# Substitutions in a minibinder against an LprI-like protein

The target was the lysozyme inhibitor LprI-like N-terminal domain-containing protein from Flavobacteriales.

Target sequence: MKNLITLILLFLSIYIFSQSKAQQENLIDLTESKCLNKKDISTAEMRNCTIKAKESWDQELNKYYNLLKSKLPKSAFESLKESQKQWMMYRDKEFAFISKFYFELKEGTMWNIVAENQKKDIVKNRALKLKMYYENLDY

Starting binder sequence: SYKQEALRKLSKLKKHFEDNGYNQKFTDKVQDLIDVVMNTNDDDEIAEAARRAAAVALAAIPDVLAQ

The two are predicted to dock like this:
């Protein structure tokens, strides 16, 4: 009886844990995936799916930046503000390099999709990091 | 991190098998999944390993019911 209960609890803990990552998959990613899986989708439409996802990740980033601004003590927010300035410089330079690498060195419209996805991931990763900081605040 | 929490949960399952007289096959299967998790940083692969560990726990229920 005790071993059965313990085994069931361990099963549930591990199962719920494995599903929590899937539950945390952002709606933005699911929307992009659905857009990309449309029947007979063109290369231009695929790129547009990713551009829209990148725009949604930018909105998510700004949401968490503003939430952090409203919750952090002034000196902590000034530190975040400086970090965000440097990240925006990094973003702009990396976008420029991604464009040079894929649009100027590679031939074919499929490389435009690869490039756009890399640009989206830069924005997505920052949005998720700001979300992590916000979620780690104690209420 | 997700990886660290996965290792903690799988280690608890492994210890439960070791401490309570389950067939060694269950311990061995969980150890294989621990090794998979240790050798990746891909959270999707970690989640899959955790799903498989949950299946190992489920498969062990008949052994608990037998004794």
């Amino acid at each position: 009886m005790k071993n059965l209960i313990t085994l069931i609890l361990l099963f549930l803990s591990i199962y719920i844990f494995s599903q929590s990552k899937a539950q945390q998959e952002n709606l933005i990613d699911l929307t992009e995936s659905k857009c990309l899986n449309k029947k007979d989708i063109s290369t231009a439409e695929m790129r547009n799916c990713t551009i829209k996802a990148k725009e949604s990740w930018d909105q998510e980033l700004n949401k968490y930046y503003n939430l952090l601004k409203s919750k952090l003590p002034k000196s902590a927010f000034e530190s975040l503000k400086e970090s965000q300035k440097q990240w925006m410089m990094y973003r702009d330079k990396e976008f420029a390099f991604i464009s040079k690498f894929y649009f100027e060195l590679k031939e074919g419209t499929m490389w435009n999709i690869v490039a756009e996805n890399q640009k989206k991931d830069i924005v997505k990763n920052r949005a998720l990091k700001l979300k992590m900081y916000y979620e780690n605040l104690d209420y | 991190s997700y990886k660290q929490e996965a290792l903690r949960k799988l280690s608890k399952l492994k210890k439960h098998f070791e401490d309570n007289g389950y067939n060694q096959k269950f311990t061995d299967k969980v150890q294989d999944l621990i090794d998979v998790v240790m050798n990746t940083n891909d959270d999707d692969e970690i989640a899959e390993a955790a799903r498989r560990a949950a299946a190992v726990a489920l498969a062990a229920i008949p052994d608990v019911l037998a004794q």

All structures and binding effects described here were computed, not measured.

## Binder helices 1 and 3

In round 1, Lys9Phe/Ala50Tyr was predicted to weaken binding greatly relative to the starting design. Binder Lys9, in helix 1, had hydrogen-bonded to target Ser13 and lain against Ile14 and Phe17, while binder Ala50, in helix 3, had met target Phe17 and Ser18. The variant could not be placed reliably, perhaps because an aromatic ring crowded these closely fitted helices.

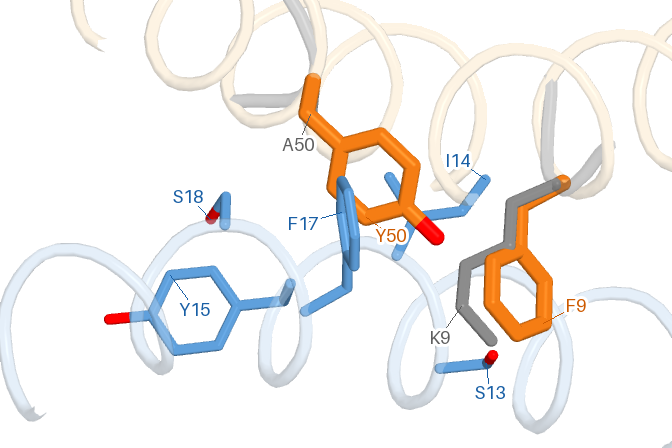
Lys9Phe/Ala50Tyr overlaid on the earlier pose, with old side chains in gray, new ones in orange and target Ser13, Ile14, Phe17 and Ser18 in blue. Only one of the repeated predictions is pictured each time, with dashes for its possible hydrogen bonds; some don't hold up in repeat predictions, and the text doesn't count them.

Round 2 tested Lys9Leu/Leu58Phe, which left computed binding about level and was not kept. Binder Leu9 lost the hydrogen bond to target Ser13 but still touched Ile14 and Phe17, suggesting that the aliphatic part of lysine mattered more than its amine. In helix 3, binder Phe58 met target Phe11 as leucine had.

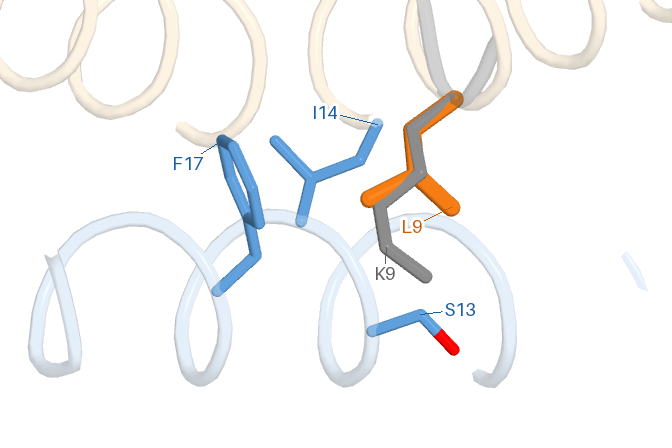
Lys9Leu beside target Ser13, Ile14 and Phe17, with the old binder overlaid on the new pose.

Leu13Asn/Ala54Leu, in round 3, underperformed the starting design in silico. Binder Leu13 had rested against target Leu10 and Ile14, and binder Ala54 against target Phe11 and Tyr15. No dependable complex emerged. A polar amide in a hydrophobic patch or extra bulk against the aromatic rings could each have been responsible.

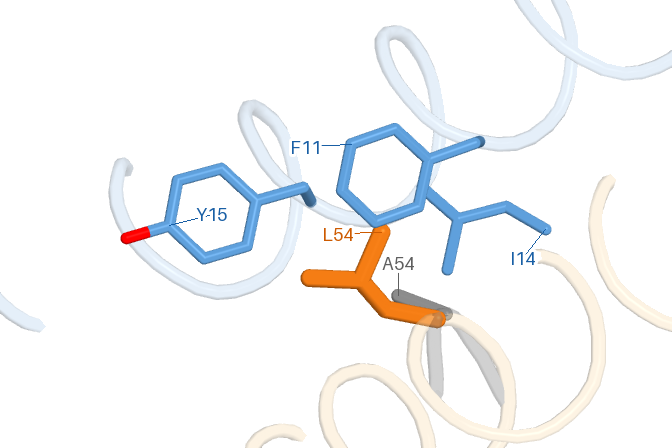
Ala54Leu overlaid on the earlier pose, near target Phe11, Ile14 and Tyr15.

With Ala6Arg/Lys9Tyr in round 4, predicted affinity fell sharply. Both original helix 1 residues had touched target Phe17, and the variant's binding mode was uncertain. A long charged side chain and a new ring may have been too much to fit around that phenylalanine.

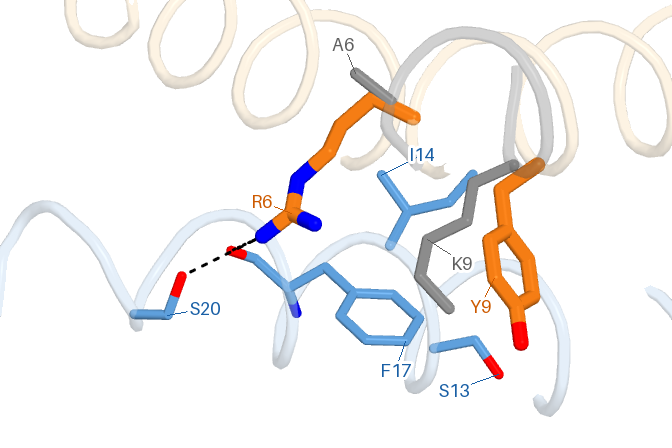
Ala6Arg/Lys9Tyr with target Ser13, Ile14, Phe17 and Ser20.

Round 5 introduced Leu10Val/Phe17Trp/Ala57Arg, which was far inferior to the starting design by the score. In helix 1, binder Leu10 had grazed target Ile14 and binder Phe17 had covered target Leu7; in helix 3, Ala57 had faced target Phe11. Burying arginine there would plausibly be costly, but without a trustworthy structure or separate variants, the cause remained open.

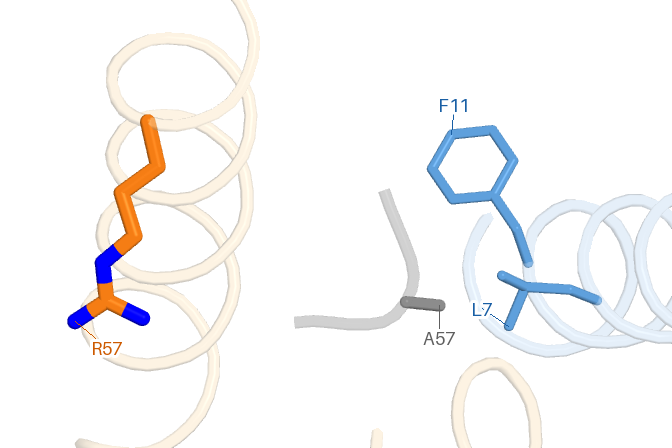
Ala57Arg overlaid on the earlier pose, next to target Leu7 and Phe11.

## The binder's N-terminus and the loop after helix 2

In round 6, Lys3His/Gln4Arg/Asn41Gly was predicted to strengthen binding greatly, and the variant became the best design so far. None of the replaced residues had made steady contact with the target. Now binder Arg4, early in helix 1, formed salt bridges with Glu135 and Asp138 of the target's C-terminal helix, and binder His3 lay against target Glu135. In the loop, binder Gly41 made a backbone hydrogen bond to target Lys131.

Unchanged residues joined in: binder Ser1 and Ser11 hydrogen-bonded to target Glu135 and Tyr139, respectively, and binder Asp42 met target Leu128. A positive charge suits this acidic patch, and glycine may have let the loop approach more closely, although this round did not separate the contributions.

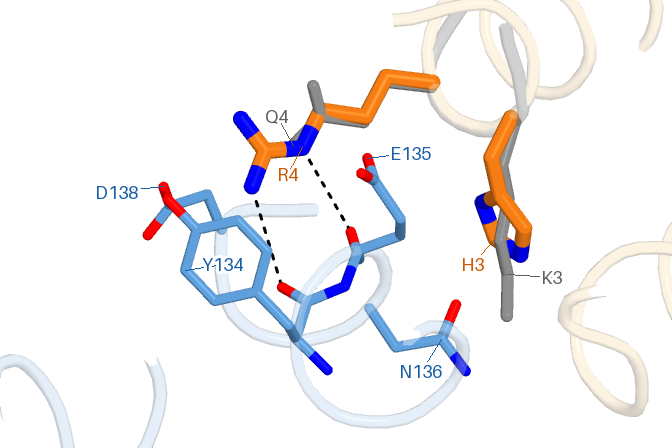
Lys3His/Gln4Arg with target Tyr134, Glu135, Asn136 and Asp138, the old binder overlaid on the new pose.

## The end of helix 2 and the neighbouring helices

Round 7 added Asn39Met/Leu58Phe to this design, with essentially no change in predicted affinity, and neither was retained. Binder position 39, at the end of helix 2, only skimmed target Met132 with either side chain, and binder Phe58 again met target Phe11. Elsewhere, binder His3 gained a hydrogen bond to target Asn136, while binder Ile61 lost touch with target Leu4.

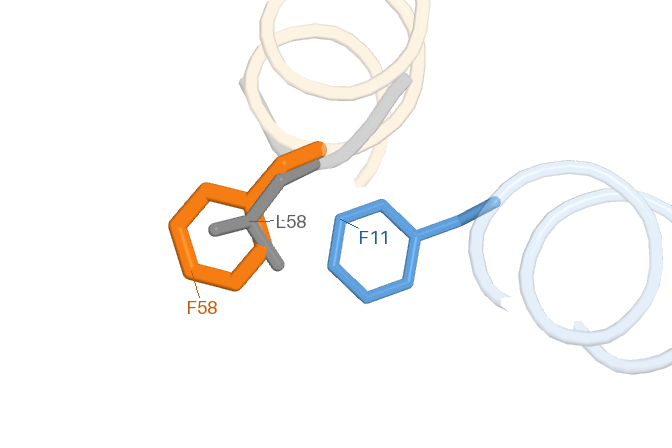
Leu58Phe beside target Phe11.

Arg4Gln/Thr40Ser followed in round 8, and computed binding went down. Binder Gln4 hydrogen-bonded to the backbone of target Glu135 but could not replace arginine's salt bridges. Binder loop position 40 stayed at the fringe of target Met132. The bond from binder His3 to target Asn136 appeared again, but the salt bridge from binder Asp44 to target Lys21 disappeared. Lost charge pairing was the likeliest explanation.

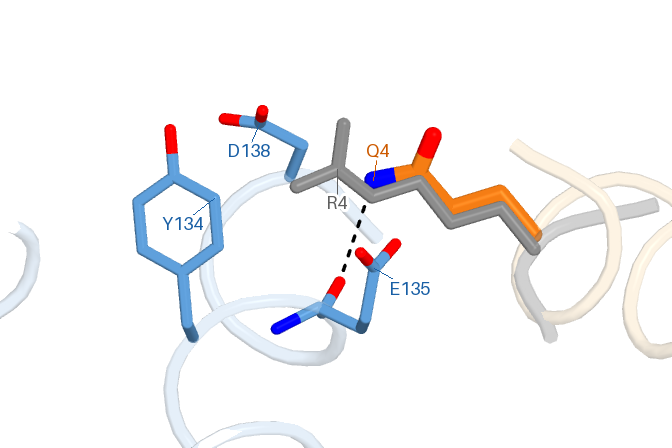
Arg4Gln with target Tyr134, Glu135 and Asp138.

## The two ends of helix 3

In round 9, Asp43Tyr/Ile61Val underperformed the best design so far in silico. Binder position 43 exchanged a salt bridge with target Lys131 for packing against Lys21, Ala22 and Lys131. At the helix's other end, the shorter Val61 kept target Leu4 but no longer reached Leu7. Binder Arg4 also lost its salt bridge to target Glu135, and binder Leu65 its contact with target Leu4. The tyrosine's added surface apparently did not offset these losses.

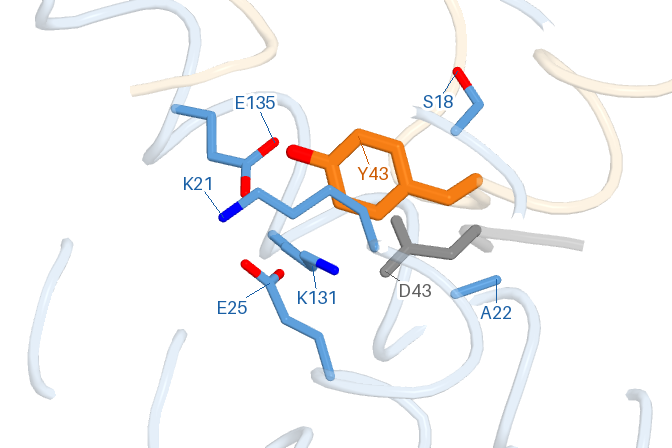
Asp43Tyr among target Lys21, Ala22, Glu25, Lys131 and Glu135.

Round 10 combined Arg4Lys/Ile61Tyr, and predicted affinity fell steeply, with no well-defined complex. Lysine preserved the charge facing target Glu135 and Asp138, though it has fewer hydrogen-bond donors than arginine. Tyrosine may have been too large for the place binder Ile61 had occupied against target Leu4 and Leu7.

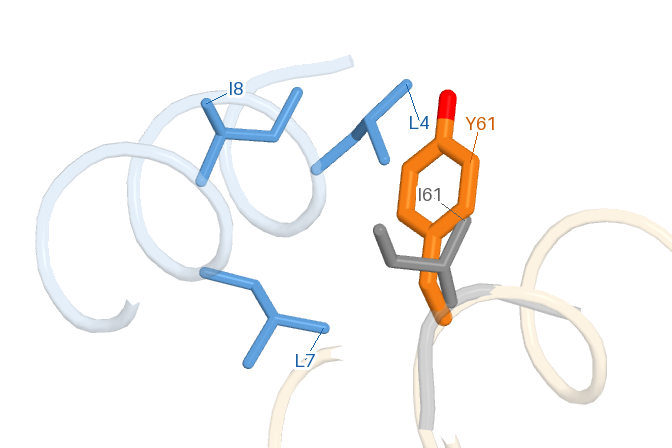
Ile61Tyr overlaid on the earlier pose, near target Leu4, Leu7 and Ile8.

Phe17Asn/Asp43Gln/Val64Ile, in round 11, was predicted to weaken binding severely. It removed the binder ring that had covered target Leu7, neutralized the partner of target Lys131, and enlarged the residue beside target Asn3 and Leu4. The variant's placement was unresolved, and any of these changes could have contributed.

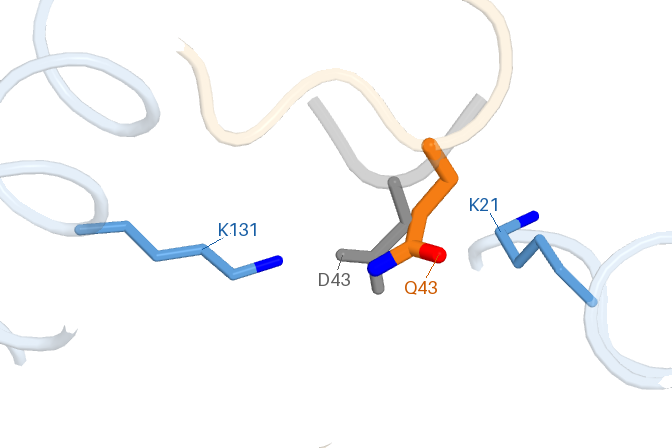
Asp43Gln overlaid on the earlier pose, with target Lys21 and Lys131.

## Helix 1 and the margins of the interface

Round 12 tested Lys12Ile/Thr40Arg, which was inferior by the score to the best design so far. Before and after, binder position 12 in helix 1 only brushed target Leu10, as loop position 40 did target Met132. The contacts did not explain the decline.

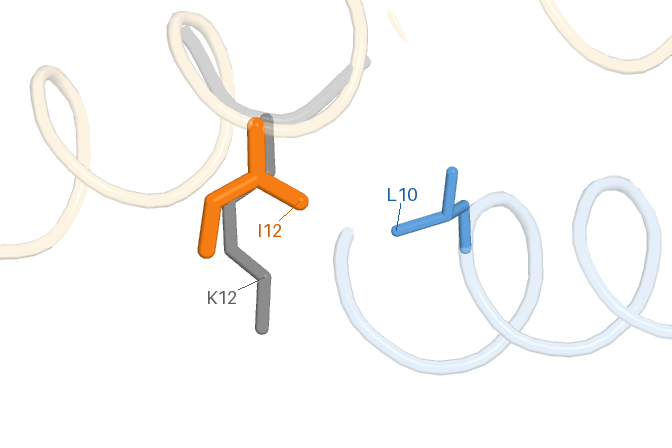
Lys12Ile beside target Leu10.

With Ser1Tyr/His3Met/Lys9Tyr in round 13, computed binding went down sharply. Binder Ser1 and His3 had both engaged target Glu135, and binder Lys9 had contacted target Ser13, Ile14 and Phe17. As in rounds 1 and 4, a ring at position 9 coincided with an unreliable complex, although replacing the polar residues beside the glutamate may also have mattered.

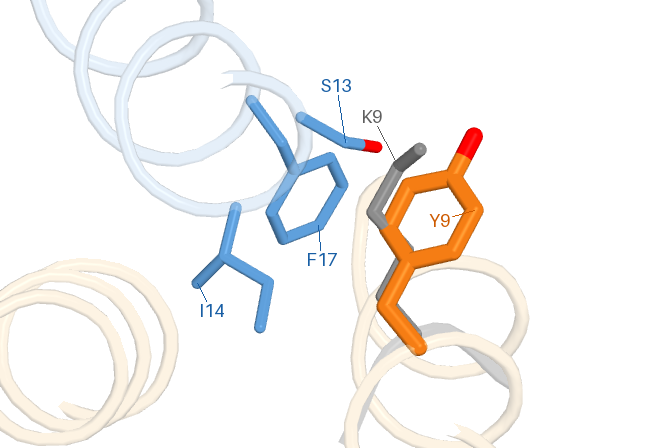
Lys9Tyr overlaid on the earlier pose, with target Ser13, Ile14 and Phe17.

In round 14, Met38Leu/Asn39Gly outperformed the round 6 design in silico and was carried forward as the best design so far. At the end of helix 2, binder Leu38 kept the backbone hydrogen bond to target Asn136 and added packing against Tyr139, while binder Gly39 remained marginal to target Met132. Binder His3 gained its bond to target Asn136, and binder Ser11 lost its bond to target Tyr139. The branched leucine may have fitted the tyrosine ring better than methionine, but glycine could also have eased the turn into the loop.

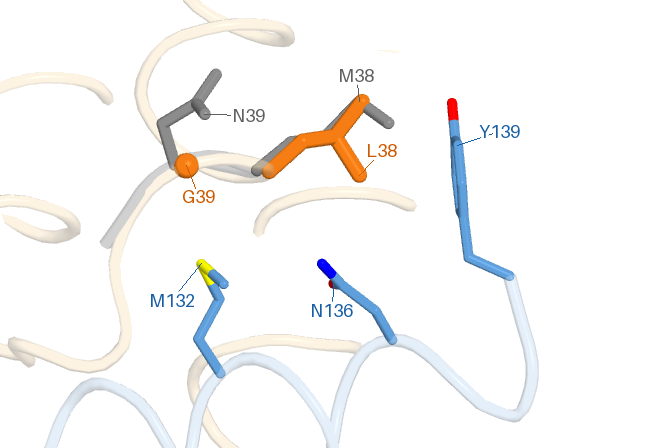
Met38Leu/Asn39Gly with target Met132, Asn136 and Tyr139.

Round 15 applied Arg4Gln/Tyr22Leu to that design, and predicted affinity fell. Binder Gln4 offered target Glu135 and Asp138 hydrogen bonds in place of salt bridges. Binder Tyr22, in the loop after helix 1, had lightly touched target Asn3 and Leu7, whereas leucine made no persistent contact. Target Leu7 lost binder Phe17 but gained binder Val64, and binder His16 bonded to the backbone of target Asn3. Together with round 8, this suggested that a neutral amide could not match arginine here.

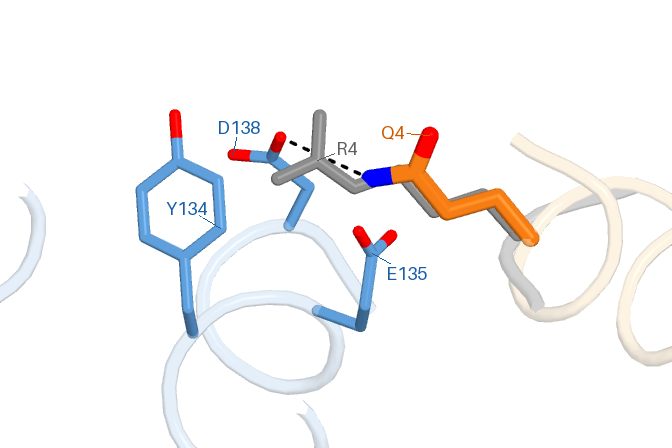
Arg4Gln beside target Tyr134, Glu135 and Asp138.

Lys29Glu/Arg51Lys/Ala53Val, in round 16, was far inferior by the score. Binder Lys29, in helix 2, had lacked steady contact, and in helix 3, Arg51 and Ala53 had only grazed target Ser18 and Ile14, respectively. No credible complex was obtained, and such slight contacts did not account for so large an effect. The β-branched valine may have disturbed the binder's own helix.

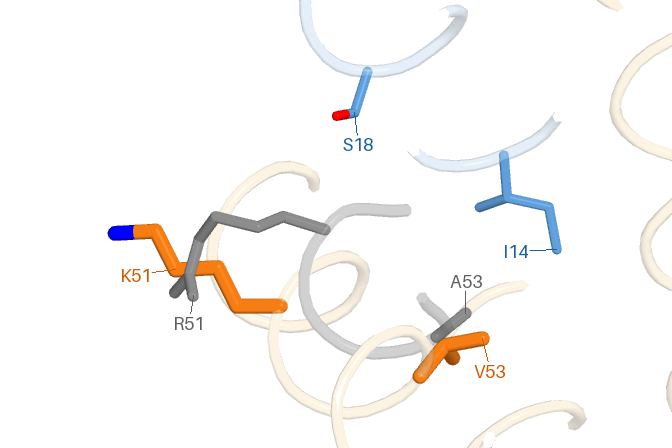
Arg51Lys/Ala53Val overlaid on the earlier pose, near target Ile14 and Ser18.

## The whole interface

The best design overall came from round 14 and carried Lys3His/Gln4Arg/Met38Leu/Asn39Gly/Asn41Gly. Its interface was modelled with confidence, and its predicted binding was far stronger than that of the starting design.

Final binder sequence: SYHREALRKLSKLKKHFEDNGYNQKFTDKVQDLIDVVLGTGDDDEIAEAARRAAAVALAAIPDVLAQ

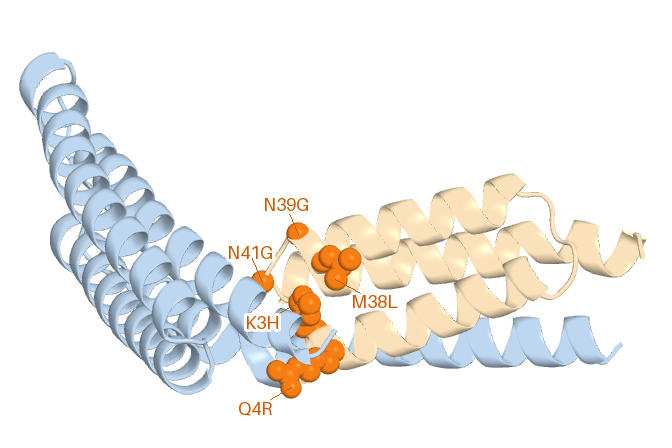
The whole final complex, with the target in pale blue, the binder in pale orange and side chains that differ from the start as orange spheres.

The predictions favored a binder that engaged both terminal helices of the target. Along the hydrophobic N-terminal helix, they favored keeping nonpolar binder residues at Leu13, Phe17, Ile61 and Val64, with small alanines at 6, 50, 54 and 57 facing the target's aromatic rings. Binder position 9 accepted lysine or leucine, and position 58 leucine or phenylalanine. At the target's C-terminal end, the preferred design paired binder Arg4 with target Glu135 and Asp138, binder Asp43 with target Lys131, and binder Leu38 with target Tyr139, accompanied by binder His3 and glycines at 39 and 41.

The predictions disfavored variants with aromatic rings at binder positions 9 or 61, larger residues replacing the interface alanines, asparagine at 13 or 17, or lost charges at 4 or 43. Because every round combined substitutions, these preferences for individual positions remain inferences.